Designing a minibinder against YhbY

A leucine sits in a loop just past the end of a helix on YhbY, a ribosome assembly RNA-binding protein from Chromatiales. Its greasy side chain marks the site considered here, which also includes alanines, a glutamine and several charged residues. The binder is a 78-residue miniprotein that faces this site with two helices and the loop between them.

Target sequence: MNLTARQRQYLRAEAHHLKPVVLLGQHGLTEAVLAEIEQALETHELIKVRVPGVERDEKREIIEAITAQTLSTLVQTVGHVAVLFRPRASYSDFNLPRPGNSPRQ

Starting binder: DREEDIKQLRKHMKFILKMLKKYLKNKEIHSPAYLAFLERIFKRIKIYVKEYGGDLEEIFKEIQEVWKKIIEQQKEAQ

Backbone model:
Amino acid sequence: MNLTARQRQYLRAEAHHLKPVVLLGQHGLTEAVLAEIEQALETHELIKVRVPGVERDEKREIIEAITAQTLSTLVQTVGHVAVLFRPRASYSDFNLPRPGNSPRQ
Amino acid sequence: DREEDIKQLRKHMKFILKMLKKYLKNKEIHSPAYLAFLERIFKRIKIYVKEYGGDLEEIFKEIQEVWKKIIEQQKEAQ
């Protein structure tokens, strides 16, 4: 799912007060951790995941593996926290902003 | 944007296909929970593939073919 700049900003604001619901440990992205992330995405749609303190390339690879296997979108990364979004197929609790009607500016 | 959504899904599907081929080549054994997780992801991918069509159908067919072999390999290990 691709997010517009307005939708991304909206989700960043919604995520601001969230606490990480999944913490990756020293073993990184395990099958059990993936199952936790999947369940959290289905329950909450917008979540924070704490990624291990590893080098930049490895962190990027871990996040890519998460998003590919969960079909989620990376909203932002703040330090060691990745904000992920995946709306439910049939309904979403998030009212993503739509492009405004022209003319507005 | 429809085209950007298709490009992102294609990237995810290619990552998954490469991952599954590695599982098959290395004869990896996975937990039932992980296998069930992947099957749920494939069901979601199938919905998008039906909507978008094109080369995604061919990639999904390859995913299904590799997956079938992985499941057969898991049964032989039991």

Nothing here was measured at the bench: every structure and every effect on binding is a computer prediction. Substitutions are always in the binder, and each mutant is built on and compared with the current lead, the best design so far. The starting binder is the first lead.

1. Assume Y34W+R44E is introduced in the second helix. Y34 rests against target E31 and hydrogen-bonds to target Q69, while R44 lies against target L71 and the like-charged R86. Is binding predicted to drop? Result: Yes, it is predicted to drop sharply, and the mutant cannot be placed reliably on the target. Tryptophan is bulkier than tyrosine and lacks its hydroxyl, and glutamate puts a negative charge near target E42. Either could be responsible.

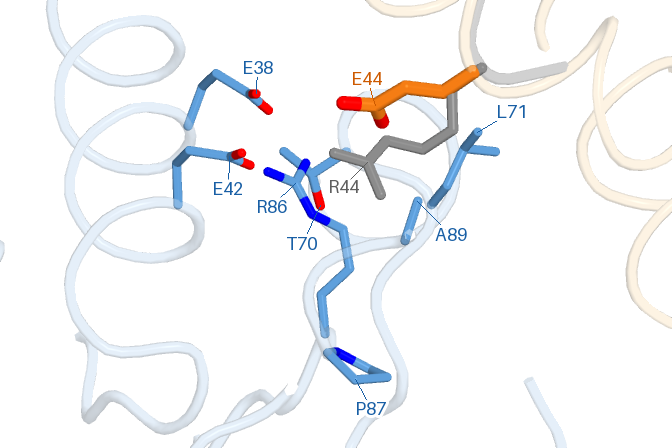
R44E overlaid on the lead's pose near target E42, L71 and R86, with the old side chain in gray, the new one in orange and target residues in blue. Each close-up shows one of several predicted models, with close polar atoms joined by dashes; the discussion ignores those that don't recur across predictions.

2. Does R44Q alone, which removes the positive charge lying against target L71 and R86, disrupt the binder's association with the target? Result: Yes, predicted association weakens, and the binder's position is uncertain. Any relief from repulsion by target R86 appears to be outweighed. Arginine's reach, or its charge near acidic target E42, may be worth more.

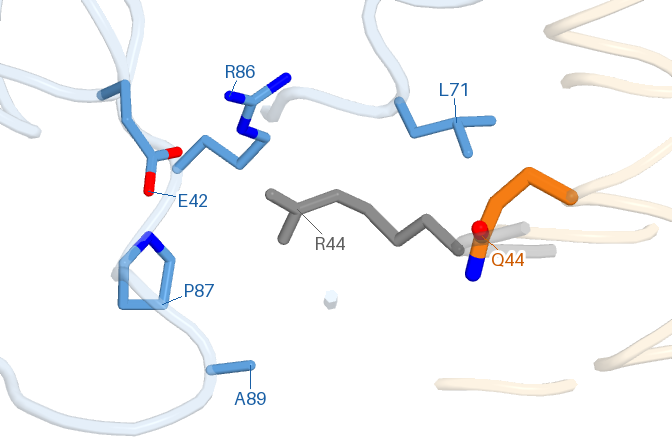
R44Q beside target E42, L71 and R86.

3. In the first helix, K11 forms a salt bridge with target E64, and F15 covers target A65 and A68. How would binding shift if the binder took on K11H+F15K? Result: It would likely weaken a great deal, with no dependable binding arrangement emerging. Histidine is shorter than lysine and mostly uncharged, and the new lysine brings a charge to a nonpolar patch. Both are plausible costs, but this pairing cannot separate them.

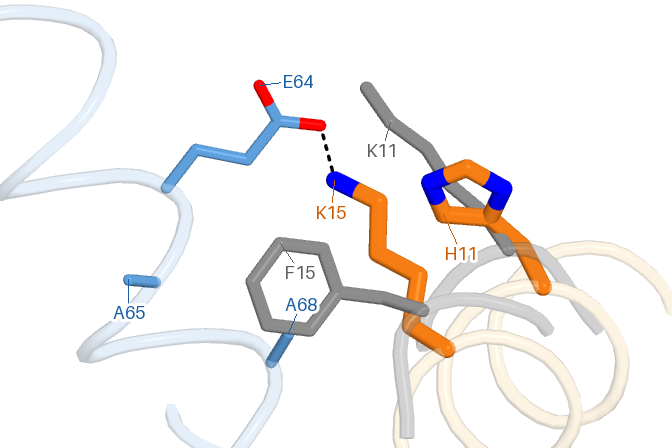
K11H and F15K with target E64, A65 and A68.

4. H12, in the first helix, touches target T67, A68 and L71, and I41, in the second, touches target Q69, T70 and L71. With H12Y+I41H, is binding predicted to drop? Result: Yes, steeply, and the model finds no convincing fit. Both substitutions border the target's leucine. Tyrosine may be too bulky there, or a polar histidine may be a poor replacement for isoleucine.

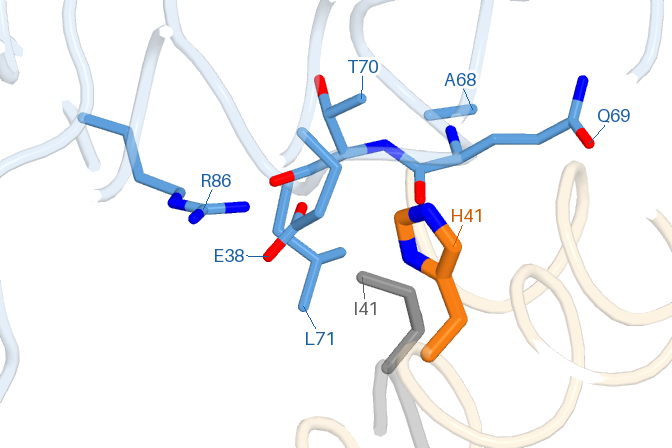
I41H overlaid on the lead's pose, with target Q69, T70 and L71.

5. R40, in the second helix, only grazes target E38. Does R40L disrupt association? Result: Yes, predicted association is severely disrupted, and the complex is poorly defined. So faint a contact does not explain so large a loss. One possibility is that arginine's charge complements this acidic part of the target even without a close pairing.

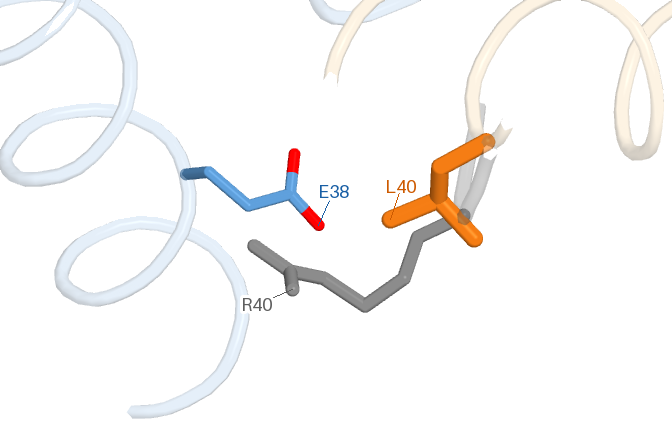
R40L beside target E38.

6. How would binding shift with H12D+F37N? H12 lies against target T67, A68 and L71, and F37, in the second helix, against target E38 and Q69. Result: It would probably become much weaker, and no trustworthy placement is found. Each substitution trades a ring for a short polar group, which may leave the target's surface poorly covered. Neither can be blamed individually.

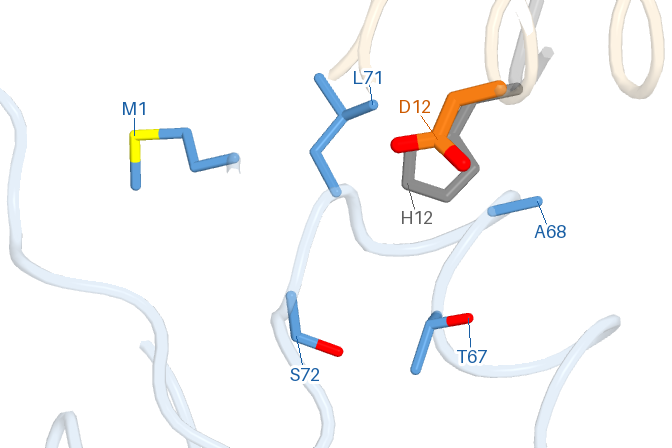
H12D with target T67, A68, L71 and S72.

7. Suppose the first helix takes on H12K+Y23K. H12 touches target T67, A68 and L71, whereas Y23 has no consistent partner on the target. Is binding predicted to drop? Result: No, it is predicted to rise substantially, and this mutant becomes the current lead. K12 lies along target A68 and L71 and hydrogen-bonds to the backbone of target S72, while K23 forms a salt bridge with target E31. Binder I16 gains contact with target Q69, though the hydrogen bonds from Q8 to the backbone of target M1 and from Y34 to target Q69 are lost. Lysine's hydrocarbon stem and charged tip seem to suit both positions, but their separate contributions are unresolved here.

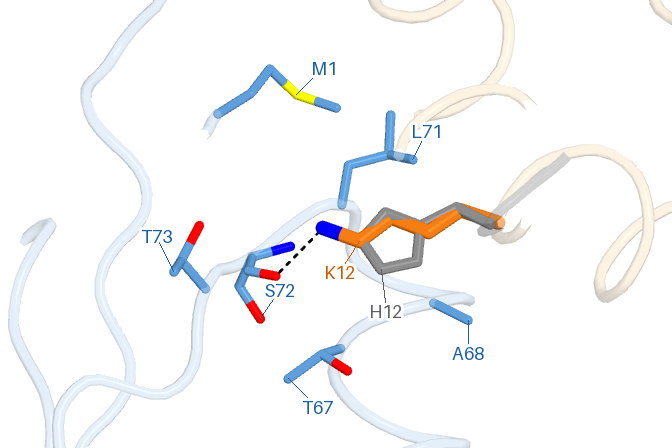
H12K with target T67, A68, L71 and S72.

8. M19, in the first helix, leans on target Q69. Does M19V disrupt association? Result: No, association is predicted to improve, and the mutant becomes the current lead, carrying H12K+Y23K with it. V19 also touches target Q69, so the contacts do not explain the gain. A compact, less flexible side chain may fit this spot more easily.

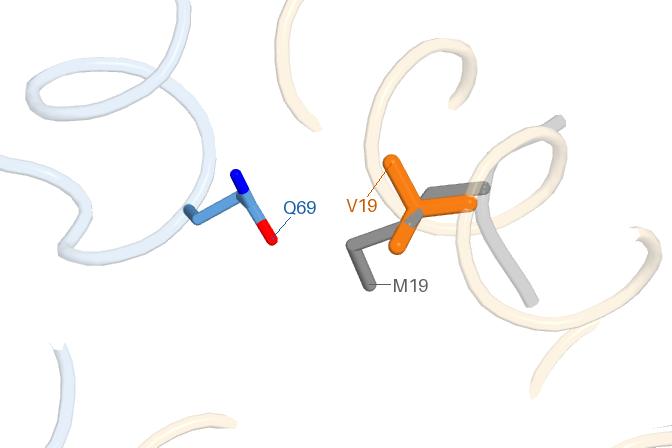
M19V beside target Q69.

9. In the current lead's second helix, A33 just brushes target A35. R44 still touches target L71 and R86, and now also forms a salt bridge with target E42 and a hydrogen bond to the backbone of target P87. How would binding shift with A33S+R44N? Result: It would likely weaken greatly, leaving the binder without a well-defined position. Asparagine is short and neutral, so it cannot reproduce the salt bridge. That reading agrees with mutant 2, although A33S may also contribute.

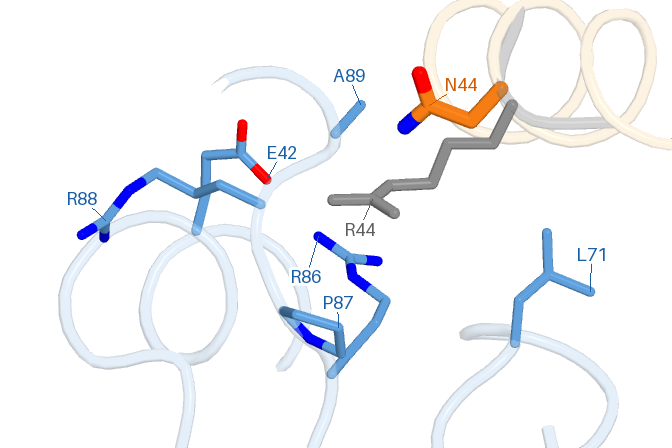
R44N overlaid on the lead's pose, with target E42, L71, R86 and P87.

10. E4, near the start of the first helix, rests against target N2. If E4K reverses its charge, is binding predicted to drop? Result: No, it is predicted to stay about level, and the lead is kept. K4 hydrogen-bonds to target N2 through its own backbone, and binder D5 and Q8 gain hydrogen bonds to target N2 and the M1 backbone, respectively. These bring no clear benefit, and charge at position 4 seems to matter little.

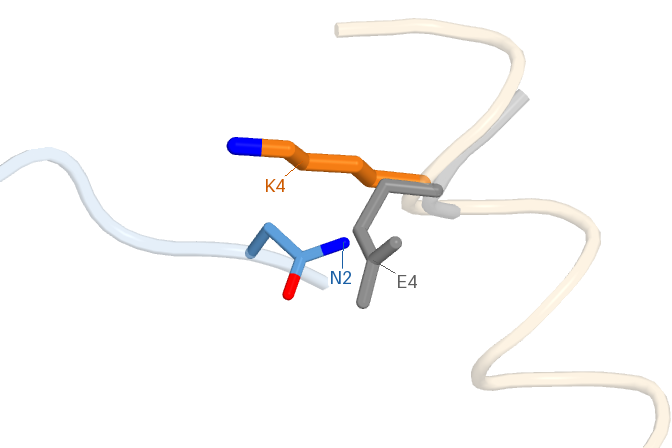
E4K beside target N2.

11. Does K12R disrupt association, given that K12 lies along target A68 and L71 and bonds to the backbone of target S72? Result: No, predicted association is essentially unaffected, and K12 stays. R12 preserves those contacts and adds target T67. Elsewhere, E4 loses touch with target N2, D5 shifts its bond away from the N2 backbone to another part of that residue, and I16 leaves target A68. Arginine probably substitutes well because it too is long and ends in a hydrogen-bond donor.

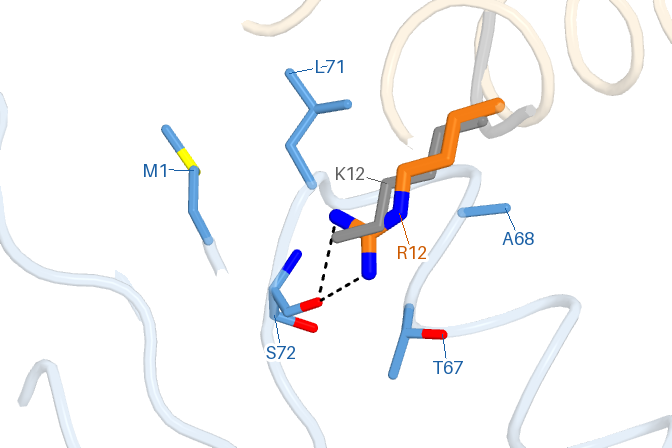
K12R with target T67, A68, L71 and S72.

12. D5, in the first helix, hydrogen-bonds to the backbone of target N2. How would binding shift with D5S? Result: It would probably change little, and the lead stands. S5 scarcely reaches target N2, and binder Q8 loses its own hydrogen bond to that residue. Bonds at the target's chain end may be worth little because water can readily replace them.

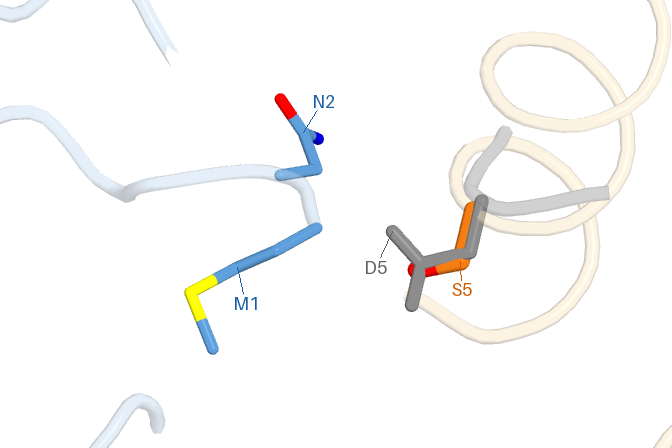
D5S with target M1 and N2.

13. Assume Q8S+Y48I is introduced. Q8, in the first helix, touches and hydrogen-bonds to target N2, while Y48, in the second, skims target L71. Is binding predicted to drop? Result: No, it is predicted to hold roughly steady, and the mutant is not adopted. S8 and I48 make only marginal contact with target N2 and L71, respectively. Binder E4 swaps its packing against target N2 for a bond from its own backbone, and I45 loses contact with target L71. Both substituted positions appear peripheral.

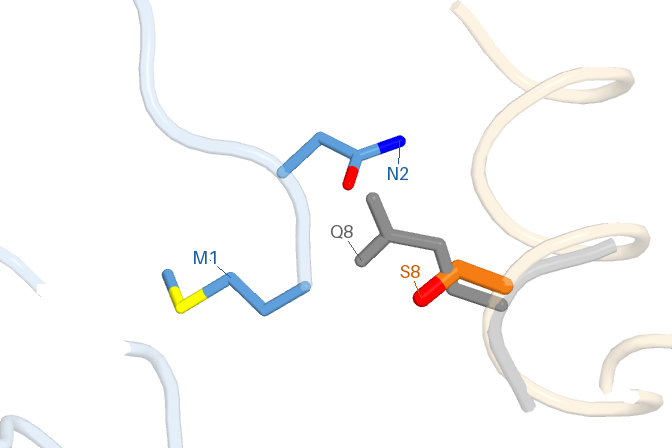
Q8S with target M1 and N2.

14. I16, in the first helix, contacts target A68 and Q69, and F37 now spreads across target L34, A35, E38, Q69 and T70. Does I16Q+F37R disrupt association? Result: Yes, predicted association falls heavily. Q16 hardly meets target Q69. R37 keeps target L34 and E38 and bonds to the Q69 backbone, but gives up A35 and T70. Binder R40 loses a salt bridge with target E38, and Q8 its bond to target N2. New contacts from K11 to target E64 and from K12 to target T67 do not compensate. Lost nonpolar packing is a likely cause, though it cannot be assigned to one substitution.

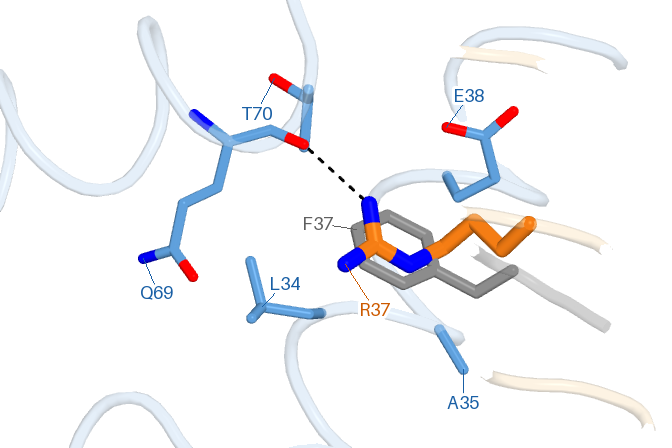
F37R with target L34, A35, E38, Q69 and T70.

15. K12 contacts target A68, L71 and the S72 backbone, and F15 covers target A65, A68 and Q69. How would binding shift with K12Q+F15V? Result: It would probably stay much the same, so the lead is unchanged. Q12 retains the contacts with target A68 and L71 and hydrogen-bonds to the backbones of target T67 and S72. V15 touches only target A68, while binder E4 and Q8 gain bonds at the target's chain end. Unless the substitutions offset each other, position 12 does not need a charge and position 15 does not need a ring.

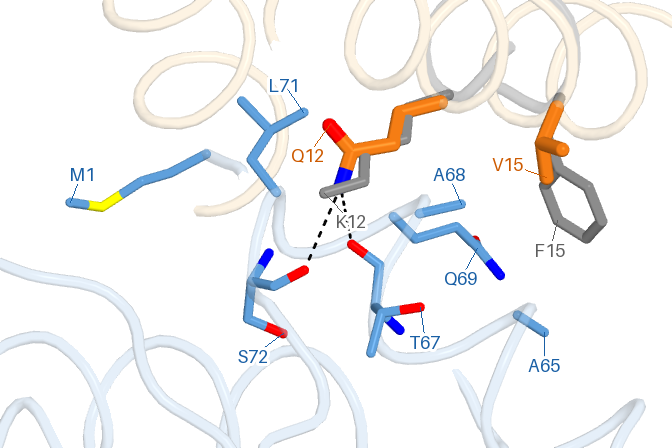
K12Q and F15V with target A65, T67, A68, L71 and S72.

16. E28, in the binder's loop, sits near the like-charged target E31, and R44 engages target E42, L71, R86 and P87. With E28N+R44K, is binding predicted to drop? Result: No, it is predicted to remain about level, and the lead is retained. N28 removes the acidic pairing and makes only slight contact with target E31. K44 keeps the salt bridge to target E42 and the contacts with L71 and R86, but not the P87 bond, and binder R40 comes close to the like-charged target R86. Set beside the glutamate, glutamine and asparagine mutants, this suggests that position 44 needs a long, positive side chain.

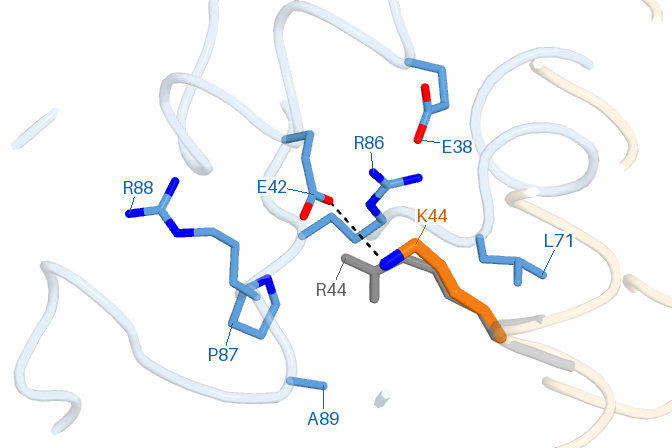
R44K with target E42, L71, R86 and P87.

17. K23, in the first helix, forms a salt bridge with target E31. Does K23F disrupt association? Result: Yes, the predicted loss is large, and the lead is kept. F23 makes only glancing contact with target E31 and cannot pair with its charge. Because this substitution is made alone, it points to the salt bridge as important and suggests that Y23K supplied at least part of the gain in mutant 7.

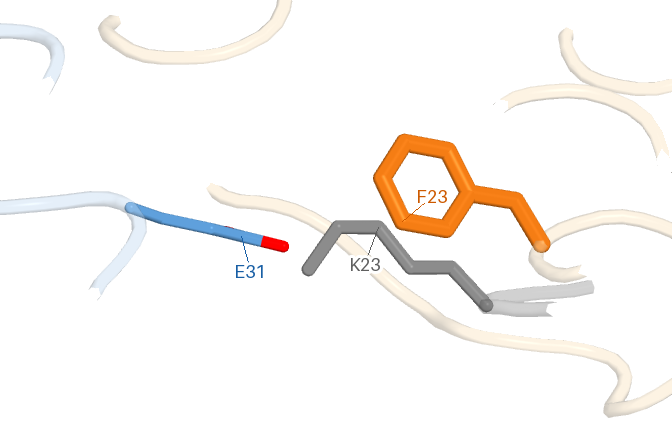
K23F beside target E31.

The best design overall is mutant 8, the starting binder with H12K+M19V+Y23K. It is predicted to bind far better than the start, with a confidently modelled interface.

Final binder: DREEDIKQLRKKMKFILKVLKKKLKNKEIHSPAYLAFLERIFKRIKIYVKEYGGDLEEIFKEIQEVWKKIIEQQKEAQ

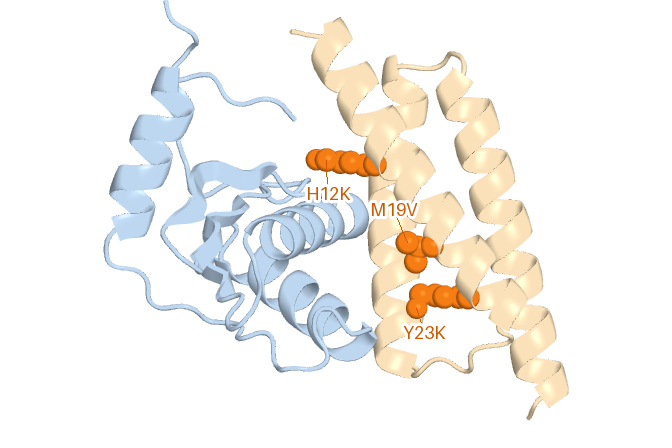
The final complex, with the target in pale blue, the binder in pale orange and the side chains that differ from the start as orange spheres.

The predictions favor a binder that meets the target's glutamates with positive charge: K23 for target E31, R40 for E38 and E42, and arginine or lysine at 44 for E42. Position 12 suits a long side chain that can lie along target A68 and L71 and donate a hydrogen bond to the S72 backbone, as lysine, arginine and glutamine all do. At 19, valine is preferred to methionine against target Q69.

The predictions also favor keeping a nonpolar center, with F15 or perhaps valine, I16, F37 and I41 covering the target from A65 to L71, although the evidence there comes from paired substitutions. Positions 4, 5, 8, 28 and 48 appear tolerant, and extra bonds to the target's chain end bring little. The changes to avoid are removing the positive charge at 23, 40 or 44 and, less certainly, putting short acidic or bulky aromatic residues at 12 or polar ones in the nonpolar center.